The target is an ANTAR domain-containing protein from Sphingomonas: MAGQCDEPLDDRGTEAATPLSTGTVSILSKADRLRDRAARLRSEAVNCVAIAVRERDQDHAARLIDEAVTLTRRSAELLAKK

The starting binder is a nanobody, numbered sequentially along its chain: EVQLLESGGGLVQPGGSLRLSCAASGRNSDIDWWGWFRQAPGKGREFVATIIVLLPVQYYGDSVKGRFTISRDNSKNTAYLQMNSLRAEDTAVYYCAAPSPNRRRRKDPNSSLYWGQGTQVTVSS

Modelled complex:
């Protein structure tokens, strides 16, 4: 969909190639993985709004804000799983 | 069917403050986000601020960041825009916007958005 947000992250360029050297990743529970996915969705929602605030086309900005709401709902649904 | 009614506009001196309100009436139990937009003479509408209710999170246009604050009152189904340190460039008709509660994901986005009639804000000596 044209309303999906690119990931204009604060580009630290520090996606460490392998952050799993600590072993913490090897013990991640299903709940931890769901929380990680939910956090990503929330971050994407924030990105959608960040783009919308720069958008001069008010209809496109509204679509981006709607997308942020959708991502937020999906994040909440993931966190409600047991 | 949602109707949005803005109020609180008026004439104010530079450096002054105004608080705009946007009240939603009708069957409107689940407004997911509120937006404020403005239109100065001879220009298109400009995004001013939004609040996404569920997060919650607020975002502001660059020209108003630090001076304007969007908020809402759960009990009154109303959004507010507190405008401080007003400047002549803030002169515009201010509109609030909210999505239709019945919107469908694949519908035309324009048909899923409600706008108020607007309230005039004039910043002048």
């Amino acid at each position: 969909m044209a309303g999906q947000c690119d990931e204009p992250l604060d580009d630290r360029g520090t996606e460490a190639a392998t952050p799993l050297s600590t072993g913490t990743v090897s013990i991640l529970s299903k709940a931890d993985r769901l929380r990680d996915r939910a956090a990503r969705l929330r971050s994407e929602a924030v990105n959608c709004v960040a783009i919308a605030v720069r958008e001069r086309d008010q209809d496109h900005a509204a679509r981006l804000i709607d997308e942020a709401v959708t991502l937020t709902r999906r994040s909440a649904e993931l966190l409600a799983k047991k | 069917e949602v109707q949005l009614l803005e109020s609180g506009g008026g004439l104010v001196q530079p450096g002054g403050s105004l608080r705009l309100s946007c009240a939603a009436s009708g069957r409107n139990s689940d407004i997911d986000w509120w937006g404020w937009f403005r239109q100065a003479p001879g220009k298109g509408r400009e995004f001013v601020a939004t609040i996404i209710v569920l997060l919650p999170v607020q975002y502001y246009g660059d020209s108003v960041k630090g001076r304007f604050t969007i908020s809402r009152d759960n009990s009154k189904n109303t959004a507010y825009l507190q405008m401080n340190s007003l400047r002549a460039e803030d002169t515009a008709v201010y509109y609030c916007a909210a999505p239709s509660p019945n919107r469908r994901r694949r519908k035309d986005p324009n048909s899923s958005l409600y706008w108020g009639q607007g309230t005039q804000v004039t910043v002048s000596s």

No experiment stands behind the structures or binding outcomes below; all are predictions.

The starting design is the first template, and the first mutant carries L54G in CDR2, where Leu54 rests against target Thr72 and Arg73. Swapped into the template, glycine leaves predicted binding about the same. The pose shifts and Gly54 only grazes target Arg42 and Thr72, so the leucine appears dispensable.

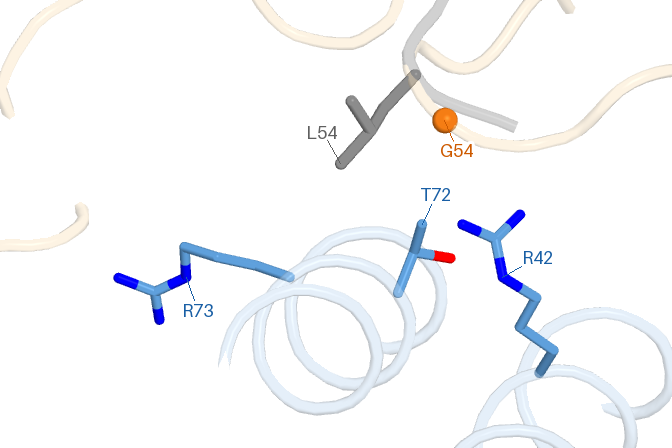
L54G near target Arg42, Thr72 and Arg73, with the old side chain gray, the new one orange and target residues blue. Throughout, dashed lines are the polar contacts of just the one model drawn; some don't hold up in repeat predictions, and the text doesn't count them.

The next mutant combines D32N in CDR1 with L55F in CDR2. Asp32 touches target Val69 and forms a salt bridge with Arg73, while Leu55 meets target Thr72. The binding prediction is weaker, and no reliable pose emerges. Either the lost charge or the bulkier ring could be responsible.

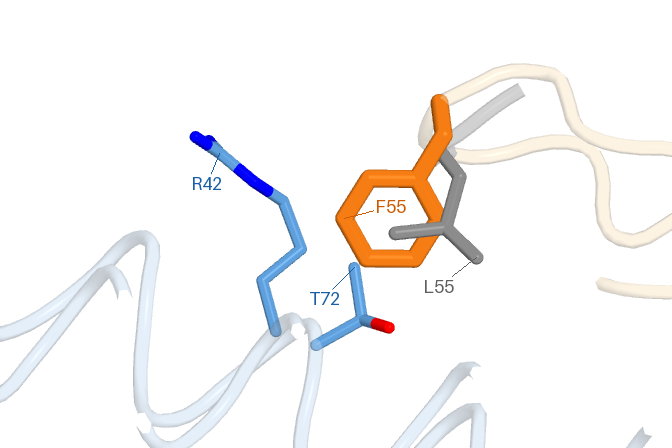
L55F laid onto the template's pose, beside target Arg42 and Thr72.

I52H and Y59S alter two CDR2 residues that lie against target valines, Ile52 on Val69 and Tyr59 on Val46 and Val49. The pair seems to diminish modelled affinity. The binder cannot be placed confidently, perhaps because both replacements offer a poorer match to a nonpolar surface.

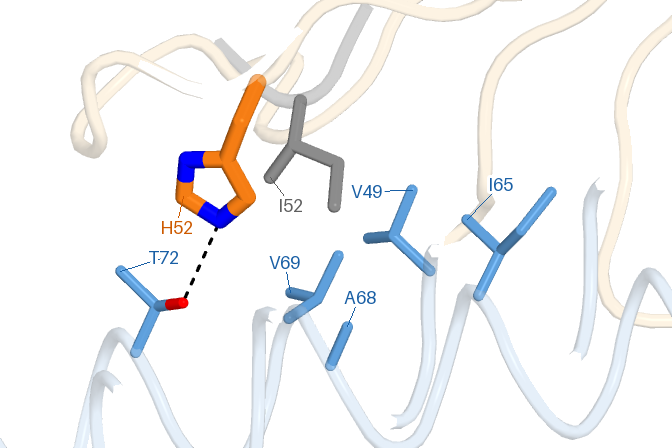
I52H among target Val49, Ile65, Ala68, Val69 and Thr72.

P109D replaces a CDR3 proline that has no steady hold on the target. Introducing it is not predicted to alter binding appreciably. Asp109 brushes target Asp59 and Arg63, whose opposite charges may offset each other, and binder Tyr59 loses contact with target Val46.

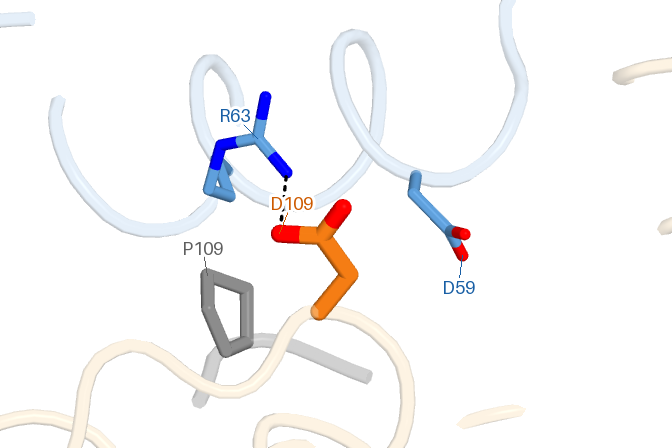
P109D near target Asp59 and Arg63.

I52R changes only the isoleucine that sits on target Val69. Here the prediction is weakened binding, with no dependable pose. A long, charged side chain probably fits poorly on this hydrophobic patch, where burial would cost it its surrounding water.

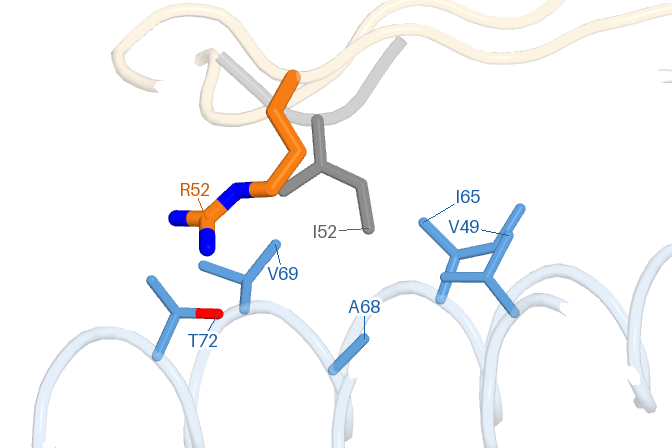
I52R laid onto the template's pose, among target Val49, Ile65, Ala68, Val69 and Thr72.

L113F replaces a CDR3 leucine whose only partner is target Ala62. It seems to enhance predicted affinity greatly, and this mutant becomes the template. Phe113 spans target Ala62, Arg63 and Asp66, and framework Phe37 gains contact with target Ala61. The broad ring likely covers more of the helix, outweighing a new close approach between the like charges of binder Asp32 and target Asp66.

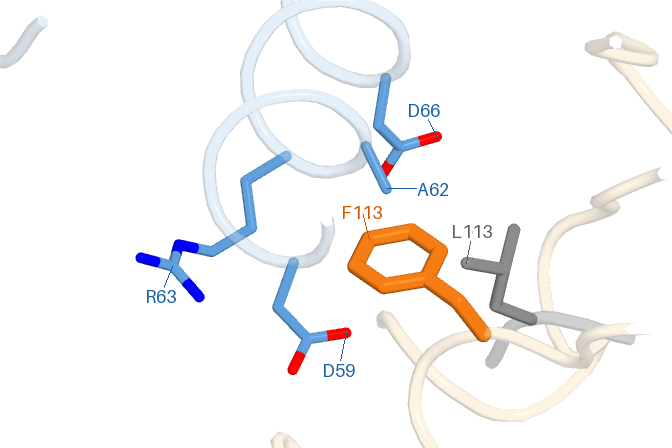
L113F beside target Asp59, Ala62, Arg63 and Asp66.

Y59H tests the CDR2 tyrosine, which in this template touches only target Val49. With histidine swapped in, computed binding is essentially unchanged, and the tyrosine stays. His59 keeps the same contact, suggesting that a smaller ring is enough.

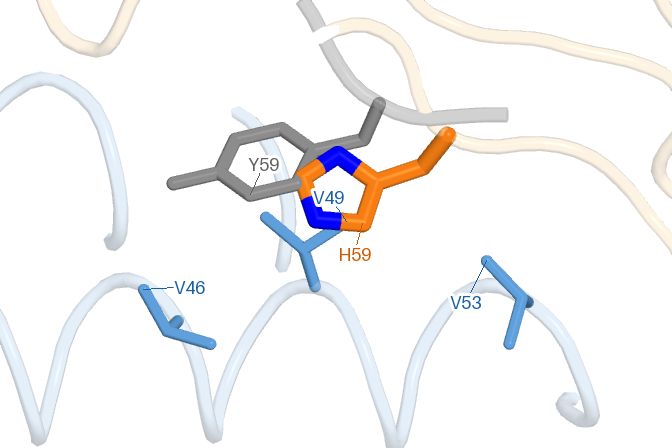
Y59H near target Val46, Val49 and Val53.

W33G removes a CDR1 side chain that now lies across target Ala62, Ile65, Asp66 and Val69 and hydrogen-bonds to Asp66. Binding is predicted to be far weaker. No credible pose remains, consistent with the tryptophan being a central anchor.

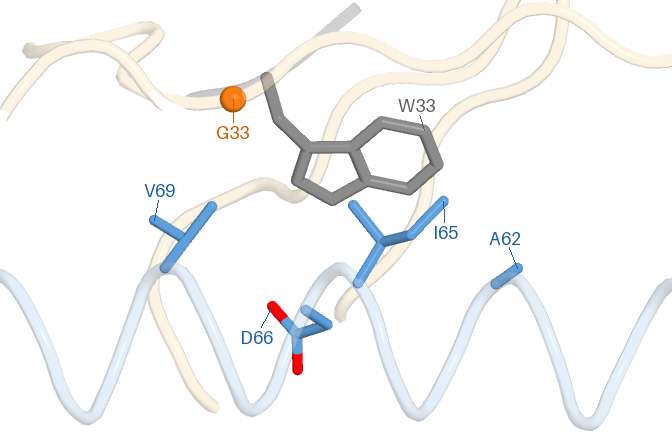
W33G beside target Ala62, Ile65, Asp66 and Val69.

D32E comes together with P99K in CDR3. Asp32 touches target Val69, pairs with Arg73 and sits near Asp66, which binder Pro99 only skims. The combination seems to diminish modelled affinity sharply, and the pose becomes uncertain. The longer acid may fit badly, or losing proline may loosen the loop; the two cannot be separated here.

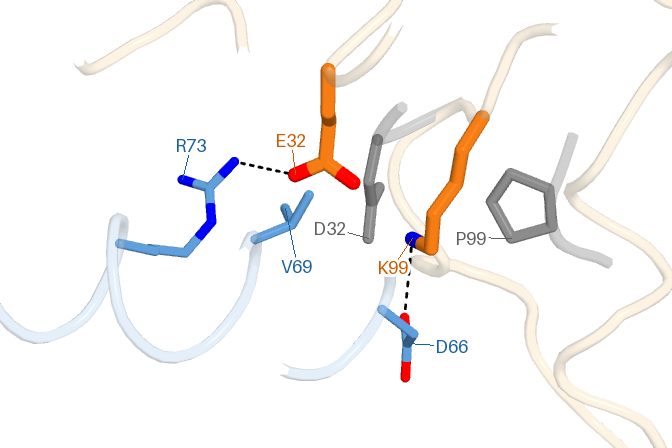
D32E and P99K with target Asp66, Val69 and Arg73.

I52K and L54D put charges into CDR2, where Ile52 contacts target Val69 and Leu54 contacts target Thr72 and Arg73. Swapped into the template, they severely impair predicted binding and leave no trustworthy pose. Lysine may suffer the same mismatch as arginine at position 52, though Asp54 could also contribute.

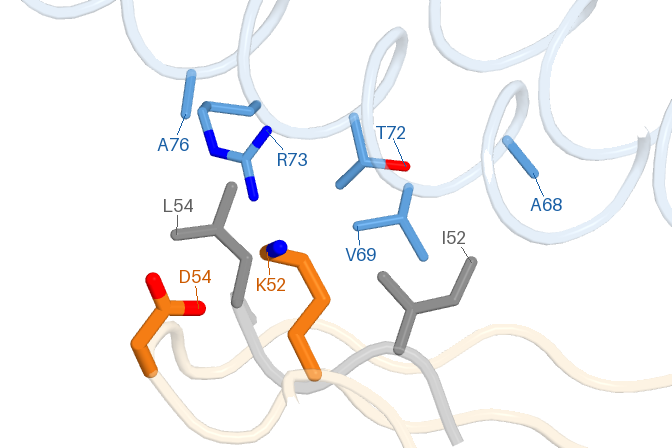
I52K and L54D near target Ala68, Val69, Thr72, Arg73 and Ala76.

S111A and S112N replace two CDR3 serines, neither in steady contact with the target. The binding prediction is about the same, and the template is kept. The new residues also stay clear of the target, which probably explains the tolerance.

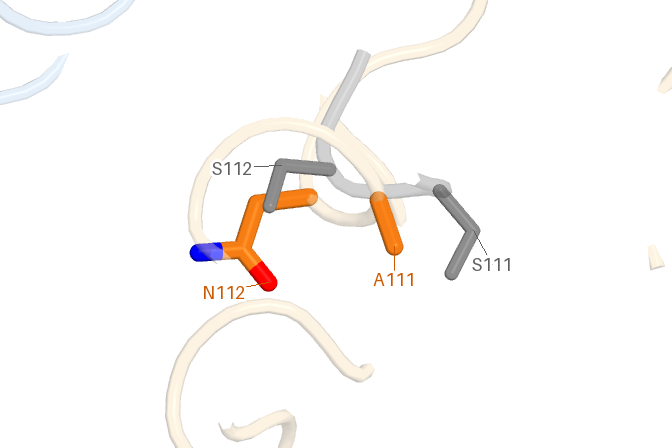
S111A and S112N, with no target residue close enough to be drawn.

W33M is paired with L54G. Trp33 covers target Ala62, Ile65, Asp66 and Val69, and Leu54 leans on target Thr72 and Arg73. This mutant seems to lose much of its predicted affinity and has no well-defined pose. Since L54G was tolerated earlier, suspicion falls on methionine, which lacks tryptophan's flat surface and its hydrogen-bonding ring nitrogen.

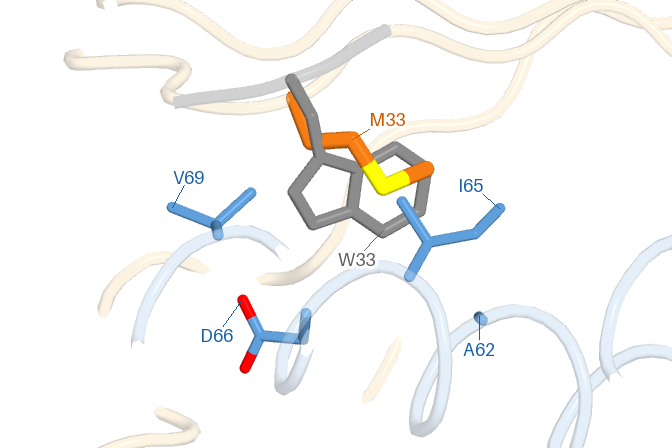
W33M laid onto the template's pose, beside target Ala62, Ile65, Asp66 and Val69.

L54G is next paired with S111A, removing the leucine on target Thr72 and Arg73 and a serine with no steady partner. Together they strongly boost predicted binding, and both enter the template. The Gly54 backbone hydrogen-bonds to target Arg42, binder Ile52 gains contact with target Ile65, and Ala111 still has no steady contact. Glycine may let CDR2 settle closer. However, neither replacement helped when tried earlier, and neither is tested alone alongside Phe113, so the gain belongs to the pair.

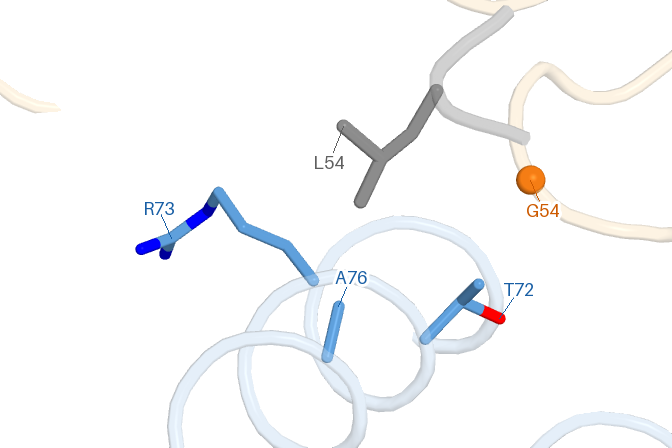
L54G near target Thr72, Arg73 and Ala76.

G54I and L55I change the glycine whose backbone bonds to target Arg42 and the leucine that touches target Arg42 and Thr72. The prediction is much weaker binding. Ile54 meets target Arg73 and Ile55 meets target Thr72 and Ala76, but neither holds Arg42. Binder Asn110 gains a hydrogen bond to target Arg63, while binder Phe37 and Ile52 lose target Gln58 and Ile65, respectively. Two adjacent β-branched residues may restrict the loop and unseat it.

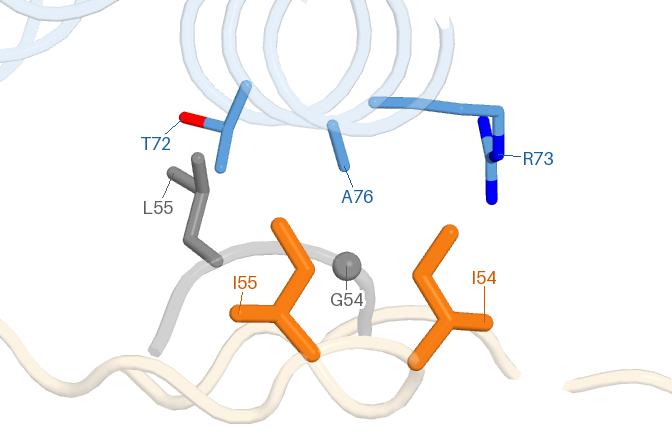
G54I and L55I near target Thr72, Arg73 and Ala76, with the template laid onto the mutant's pose.

F113N replaces the ring spanning target Ala62, Arg63 and Asp66. It seems to reduce computed affinity. Asn113 makes only glancing contact with target Ala62 and Arg63, supporting the idea that this site rewards a large nonpolar surface.

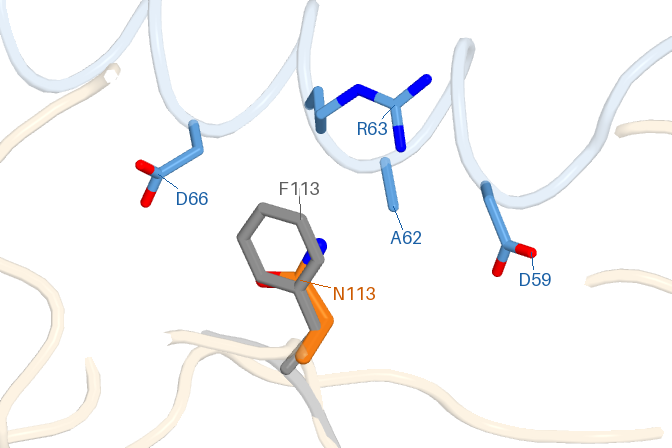
F113N beside target Asp59, Ala62, Arg63 and Asp66.

D32K reverses the charge of Asp32, which in this template touches target Val69 and lies near Asp66. Swapping in lysine impairs predicted binding. Lys32 keeps the Val69 contact and removes the like-charge pairing, so the contacts do not explain the loss; repulsion from nearby target Arg73 is one possibility.

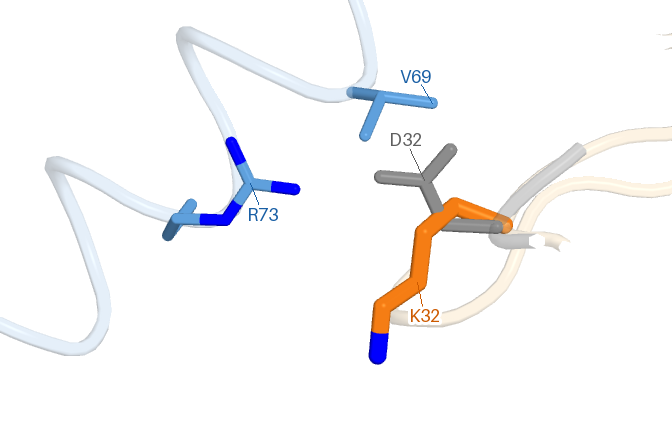
D32K beside target Val69 and Arg73.

D32L puts a nonpolar residue in place of the same aspartate, on target Val69 and near Asp66. The binding prediction is again weaker, even though Leu32 touches both Val69 and Arg73 of the target. Aspartate may help through longer-range attraction to that arginine or by shaping CDR1. The failure of the mutant containing D32E leaves it uncertain whether charge alone is enough.

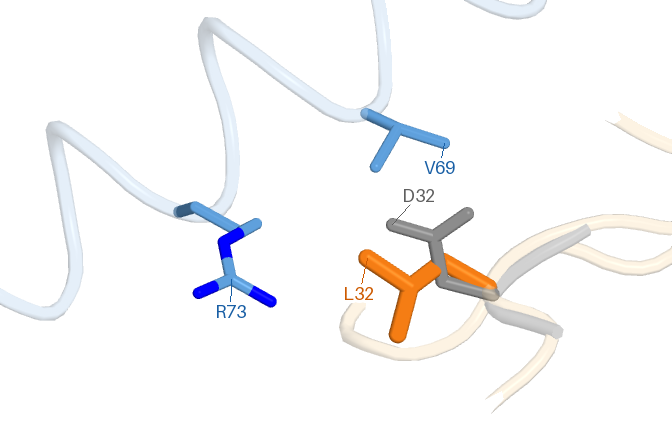
D32L beside target Val69 and Arg73.

The best design carries L54G, S111A and L113F. It has a confidently modelled interface and is predicted to bind far better than the starting nanobody: EVQLLESGGGLVQPGGSLRLSCAASGRNSDIDWWGWFRQAPGKGREFVATIIVGLPVQYYGDSVKGRFTISRDNSKNTAYLQMNSLRAEDTAVYYCAAPSPNRRRRKDPNASFYWGQGTQVTVSS

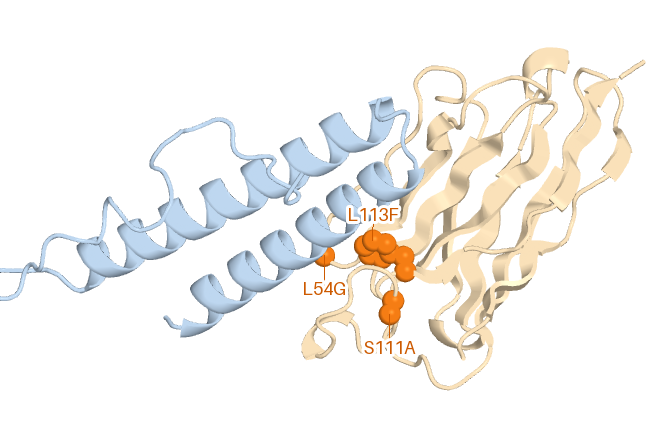
The final complex, with the target pale blue, the binder pale orange and the side chains that differ from the start as orange spheres.

The predictions favor a binder that covers the target helix bearing Ala62, Ile65 and Val69 with large hydrophobic side chains. Binder position 33 is best served by tryptophan, which also hydrogen-bonds to target Asp66, position 113 by an aromatic ring, and position 52 by a nonpolar residue such as isoleucine. In CDR2, the preferred combination is Gly54, with its backbone bonded to target Arg42, next to Leu55; its gain appears in a design that also has Ala111 and Phe113. Position 32 does best with aspartate.

Other binder contacts are present but untested: Phe37, Phe47 and Thr50 add packing, Arg45 and Trp115 meet target Gln58, and Asp62 and Arg103 form salt bridges with target Arg54 and Asp66, respectively. Position 59 accepts tyrosine or histidine, and positions 109, 111 and 112 tolerate the replacements tried. The predictions argue against shrinking Trp33 or Phe113, placing a positive charge at 52, putting isoleucines at both 54 and 55, or trading away Asp32 merely because it sits near another acid.